Side-chain changes in a minibinder against a bacterial stress-response A/B barrel protein

The surface covered by this binder ran across several strands of a bacterial stress-response A/B barrel domain-containing protein, taking in nearby loops and helices. It mixed aromatic and aliphatic side chains with charged ones. The binder had 66 residues, forming two helices and a C-terminal tail. All structures and binding outcomes here were estimated by computation, and none was measured.

Target sequence: MPKMTRRGMLRQSGLAAGAITLLSMTPQTASAASNDSSVFHIFAFIWNEGVSAAQKERARKEILSFQGVIPGLMQTHVGPNISPRGKGYTFGGVMQFKDQAALDAYVQHPKHQALLVWLKPLIDAVELDLNS

Starting binder: QPMTIEEMEARIAELKRKVRALRRKIKRGEASEADREEFFAHRVRLRGAKRRLRNALTGEEEPDVV

At the start, the binder's second helix lay against target I46, G88 and Y89, with arginines reaching target E49 and D124. Its tail ran past target K120 and ended with binder V66 against target F43, F45 and I63. Every change below was made in the binder, and each step was built on and compared with the best design so far.

The first step, R51K with R52H, was predicted to weaken binding sharply. Both arginines, in the second helix, had formed salt bridges with target D124, and the variant had no reliable bound pose. Lysine keeps the charge, but histidine is shorter and mostly neutral, so it may have been a poor partner for the aspartate.

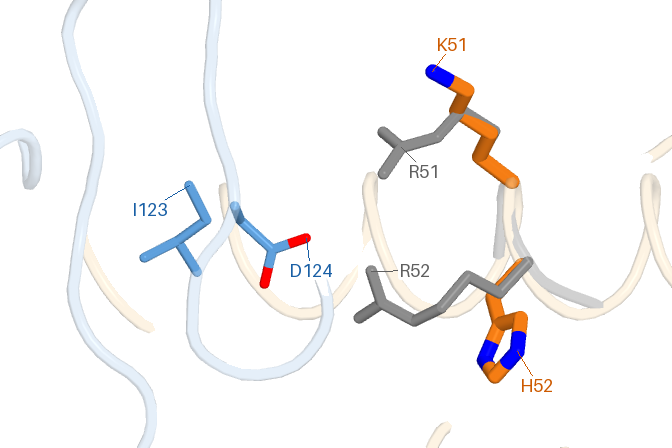
R51K and R52H laid onto the earlier pose near target I123 and D124, with old side chains gray, new ones orange and target residues blue. In every panel, a dashed line is a polar contact in that particular model; the discussion ignores those that don't recur across predictions.

Next came K18R and A41G, which together were expected to enhance affinity. In the first helix, K18 had made no lasting contact, whereas R18 formed a salt bridge with target E49. Position 41, in the second helix, only grazed target I46 and G88 as either alanine or glycine. The new charge pair was the likelier explanation, though neither change was tried alone. Both were carried forward.

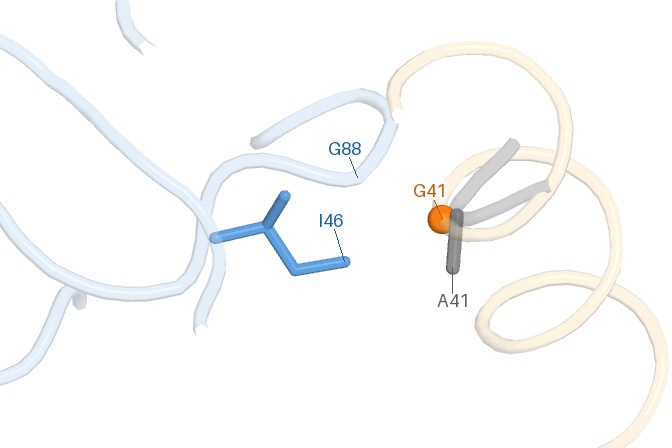
A41G beside target I46 and G88.

Combining R18M, E33W, F40W and E62S brought a large predicted loss of affinity. Uncharged M18 gave up the bridge to target E49, and in the tail, positions 62 and 63 lost their backbone hydrogen bonds to target K120. W33 reached target P84 and W40 rested on target K87 as phenylalanine had, but the added bulk apparently could not compensate.

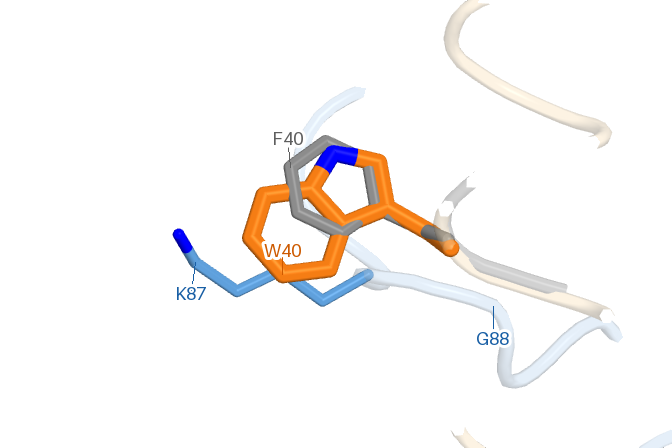
F40W beside target K87 and G88.

G41N with E62N was also predicted to weaken binding greatly, and no dependable pose emerged. Asparagine may have crowded the spot where G41 skimmed target I46 and G88. It also removed the negative charge from position 62, whose backbone had bonded to the positively charged target K120.

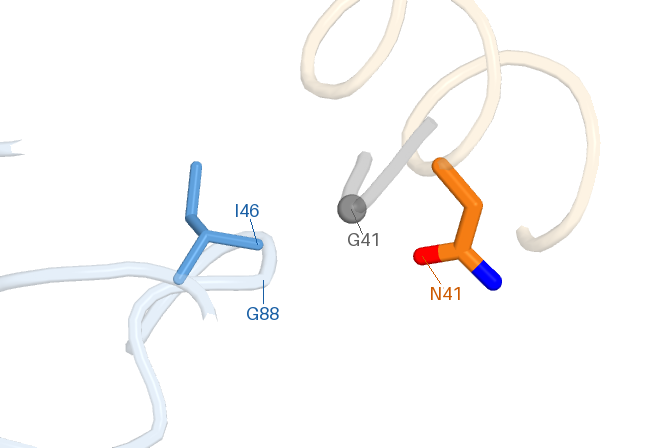
G41N near target I46 and G88.

With R45W and P63W, expected affinity fell steeply and the binder could not be placed with confidence. R45, in the second helix, had lain against target I46, hydrogen-bonded to the backbone of target W47 and paired with target E49. A rigid, neutral tryptophan could hardly do all three. Losing P63 may also have loosened the tail where its backbone met target K120.

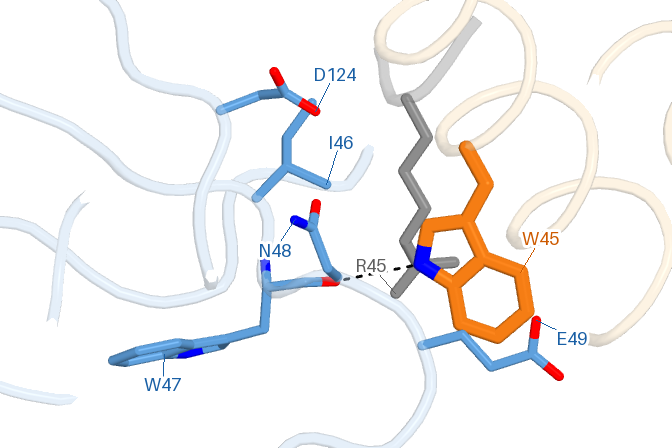
R45W among target I46, W47, N48, E49 and D124.

The set E33D, G41Y, R52L and E62Y was predicted to reduce affinity severely, again leaving the pose uncertain. E33 had had no steady partner. The other changes put a large ring next to target I46 and G88, removed a charge facing target D124 and removed another beside target K120, so any of them could have been responsible.

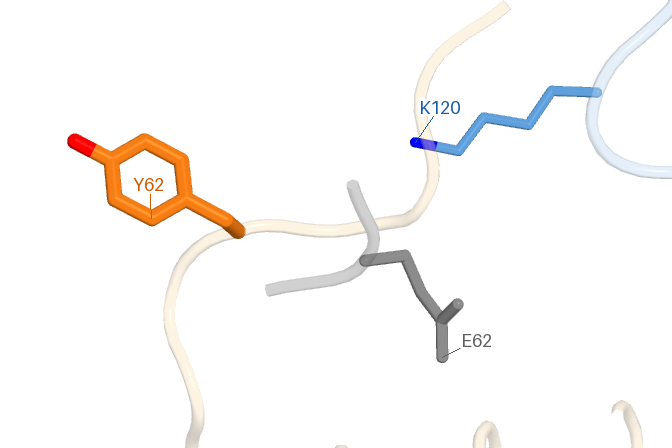
E62Y laid onto the earlier pose beside target K120.

R11H, G41L, D64E and V66T likewise gave much weaker predicted binding and no trustworthy complex. R11, in the first helix, had paired with target E49. D64 had bridged to target K120, hydrogen-bonded to target Q113 and touched target L116, a fit that longer glutamate might disturb. V66 had nestled against target F43 and F45, where threonine's hydroxyl would probably be less welcome than a methyl group. Leucine again added bulk at 41.

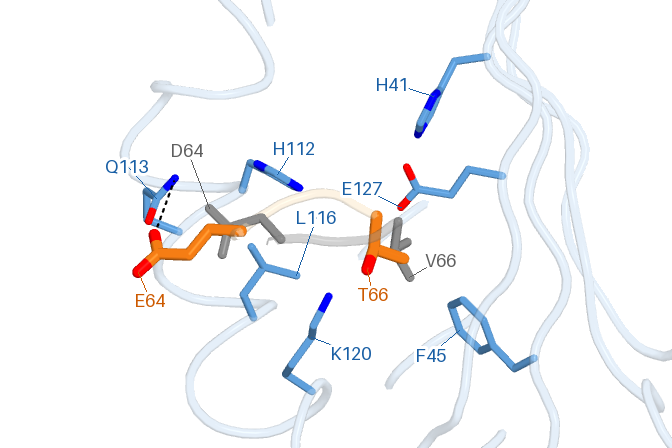
V66T and D64E among target H41, F45, H112, Q113, L116, K120 and E127.

The pair F40D and E62F was expected to reduce affinity. D40, in the second helix, still lay against target K87, but F62 had no lasting contact, and binder P63 also lost its hydrogen bond to target K120. Binder V65 gained contacts with target H41, V107 and H112, while binder D64 left target L116, suggesting a shifted tail. Binder R51 lost its bridge to target D124 too.

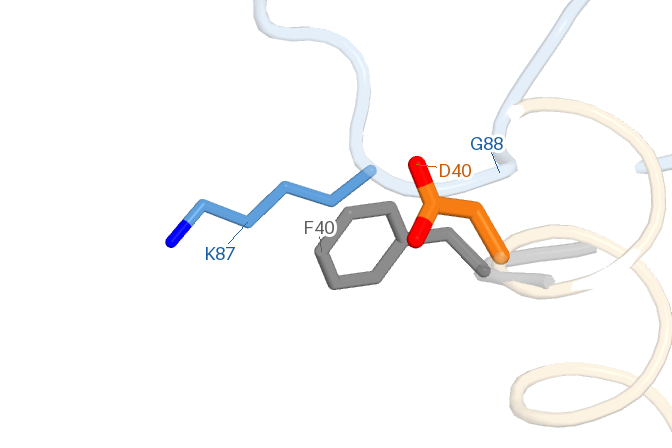
F40D next to target K87 and G88.

Changing the tail alone, with E62R and P63S, was predicted to weaken binding markedly. Both positions went from backbone hydrogen bonds with target K120 to merely brushing it, and binder D64 lost its salt bridge to that lysine. Charge repulsion from arginine and the loss of proline's rigidity were both plausible causes.

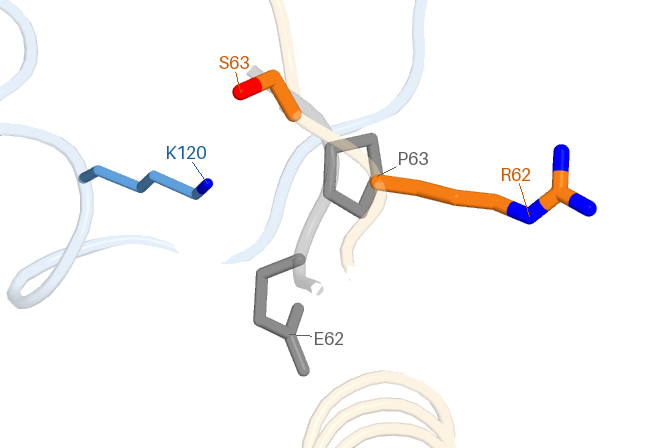
E62R and P63S beside target K120.

P2N, F40D, R51E and N55Y together were predicted to strengthen binding. Positions 2 and 55 made no steady contact before or after. D40 kept its place against target K87, where a negative charge could suit the lysine, although no salt bridge appeared. E51 gave up the bridge to target D124, while binder E62 gained close contact with target K120. These contacts did not fully explain the gain, but they suggested that R51 was dispensable and that E62F had been the trouble in the earlier F40D pair. All four changes were kept.

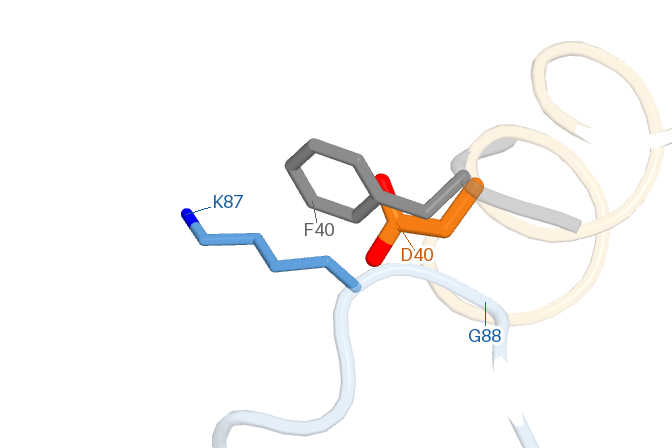
F40D against target K87 and G88.

R18Q with R52Q lowered expected affinity by a wide margin. Q18 only brushed target E49, and Q52 had no steady hold on target D124. Glutamine is long and polar but neutral, so the result pointed to a need for charge at one or both sites.

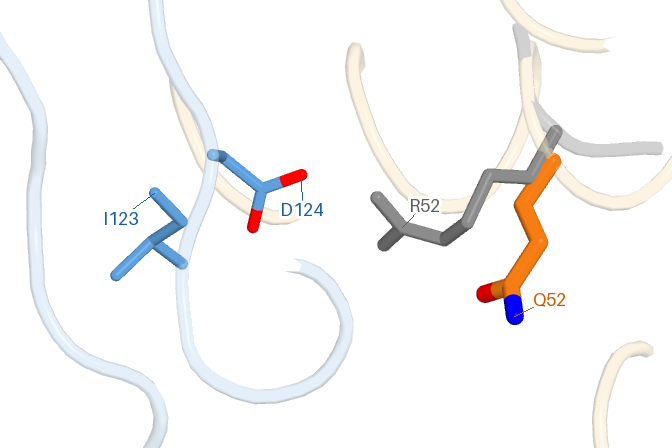
R52Q near target I123 and D124.

Two charge reversals, E9R and E37K, left predicted binding about the same. Neither position, one in each helix, engaged the target steadily before or after. Binder R45 regained a salt bridge to target E49 that the best design so far lacked, without evident benefit, and the changes were not kept.

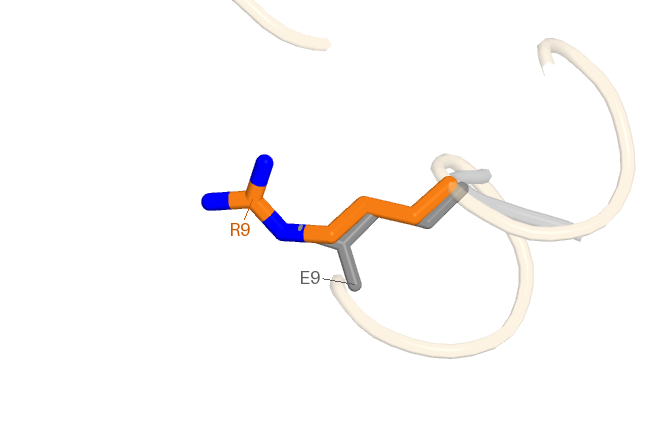
E9R, with no target residue close enough to be drawn.

The combination R11Q, H42S, V44A and E62Q was expected to reduce affinity greatly and yielded no convincing pose. R11 by now only grazed target N48, and H42 only grazed target E49. More seemed at stake with V44, which had sat against target I46, G88 and Y89, a patch alanine would fill less well. Q62 also removed the acid beside target K120.

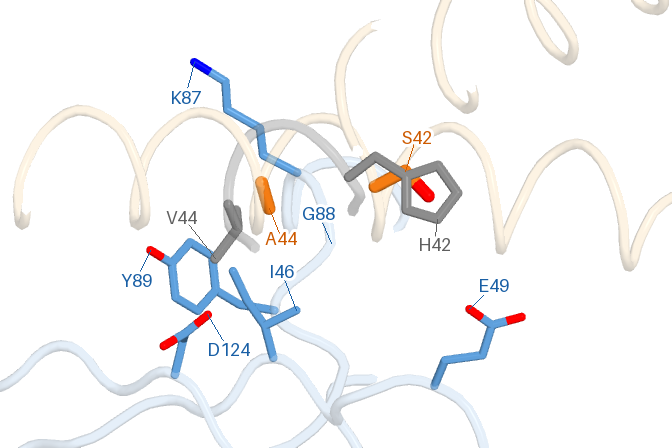
V44A and H42S near target I46, E49, K87, G88, Y89 and D124.

F39Y and H42N, both in the second helix, made little difference to expected affinity. Position 39 stayed without a steady partner, and N42 skimmed target E49 much as histidine had. The bridge from binder R45 to target E49 reappeared, again with no clear gain, so the best design so far stood.

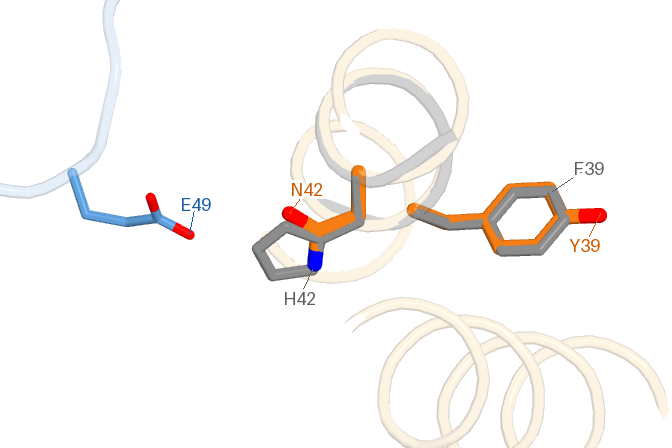
H42N and F39Y with target E49.

For R52W and D64I, the prediction was far weaker binding. W52 lost the bridge to target D124. I64 made only glancing contact with target H112, L116 and E127, in place of aspartate's bonds to target Q113 and K120. Hydrophobic side chains seemed a poor trade for these polar pairings.

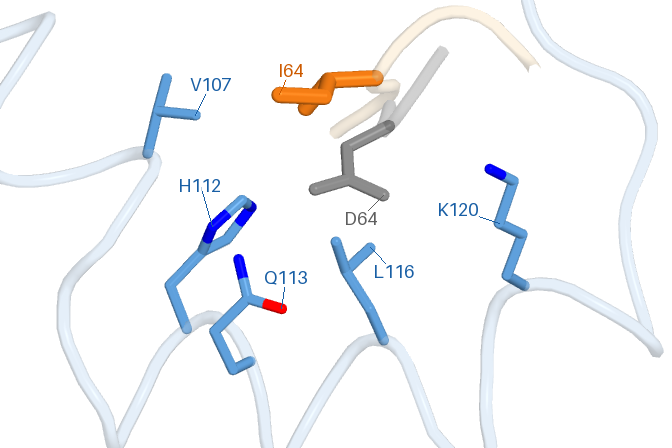
D64I among target V107, H112, Q113, L116 and K120.

D40N, R47N, E62N and P63D were predicted to weaken binding considerably. N40 still rested on target K87, and N47 lost only a light touch on target Y89. N62 kept a backbone bond to target K120, but D63 did not. Binder D64 exchanged its salt bridge and its contacts with target Q113 and L116 for a backbone bond to K120. Moving the acid one position along apparently did not preserve the tail's fit.

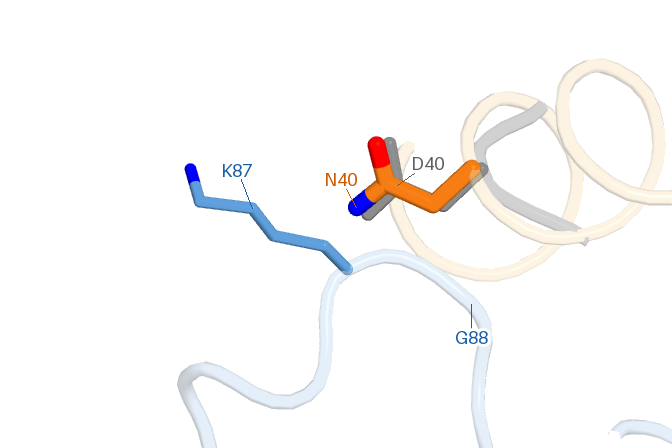
D40N beside target K87 and G88.

D40N, R45K, A49P and R52W produced a large drop in expected affinity, with no credible pose. Lysine might not reproduce R45's fit against target I46 and the backbone of target W47. Proline at binder position 49, which had just brushed target D124, could have distorted the second helix, and W52 again removed the charge facing that aspartate. The share due to N40, beside target K87, was unclear.

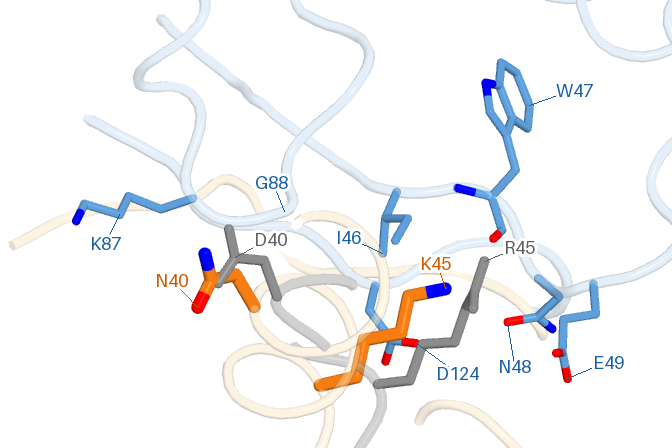
R45K and D40N laid onto the earlier pose near target I46, W47, N48, E49, K87, G88 and D124.

The best design overall came from the tenth step and carried P2N, K18R, F40D, A41G, R51E and N55Y. It had a confidently modelled interface and was predicted to bind far more strongly than the starting binder.

Final binder: QNMTIEEMEARIAELKRRVRALRRKIKRGEASEADREEFDGHRVRLRGAKERLRYALTGEEEPDVV

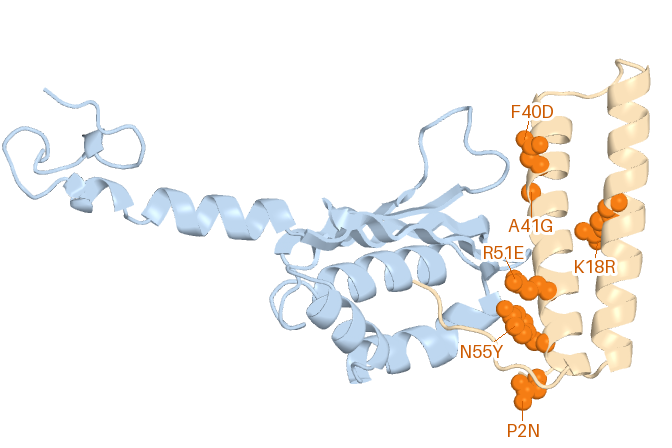
The final complex, with the target pale blue, the binder pale orange and the side chains that differ from the start as orange spheres.

Since changes always came in groups, the lessons for single positions were inferences. The predictions favored arginines at binder 18 and 52, facing target E49 and D124, and at 45, against target I46 and W47. They favored valine at 44 for the patch of target I46, G88 and Y89, and a very small residue at 41. Aspartate was acceptable at 40, beside target K87, and 51 needed no positive charge. In the tail they favored the original E62, P63 and D64 around target K120, followed by valines at 65 and 66 against target A125, F43 and F45, with backbone bonds to target H41, Y106, H112 and E127. What they argued against was adding bulk at 41, neutralizing 18 or 52, and replacing the acids or the proline in the tail.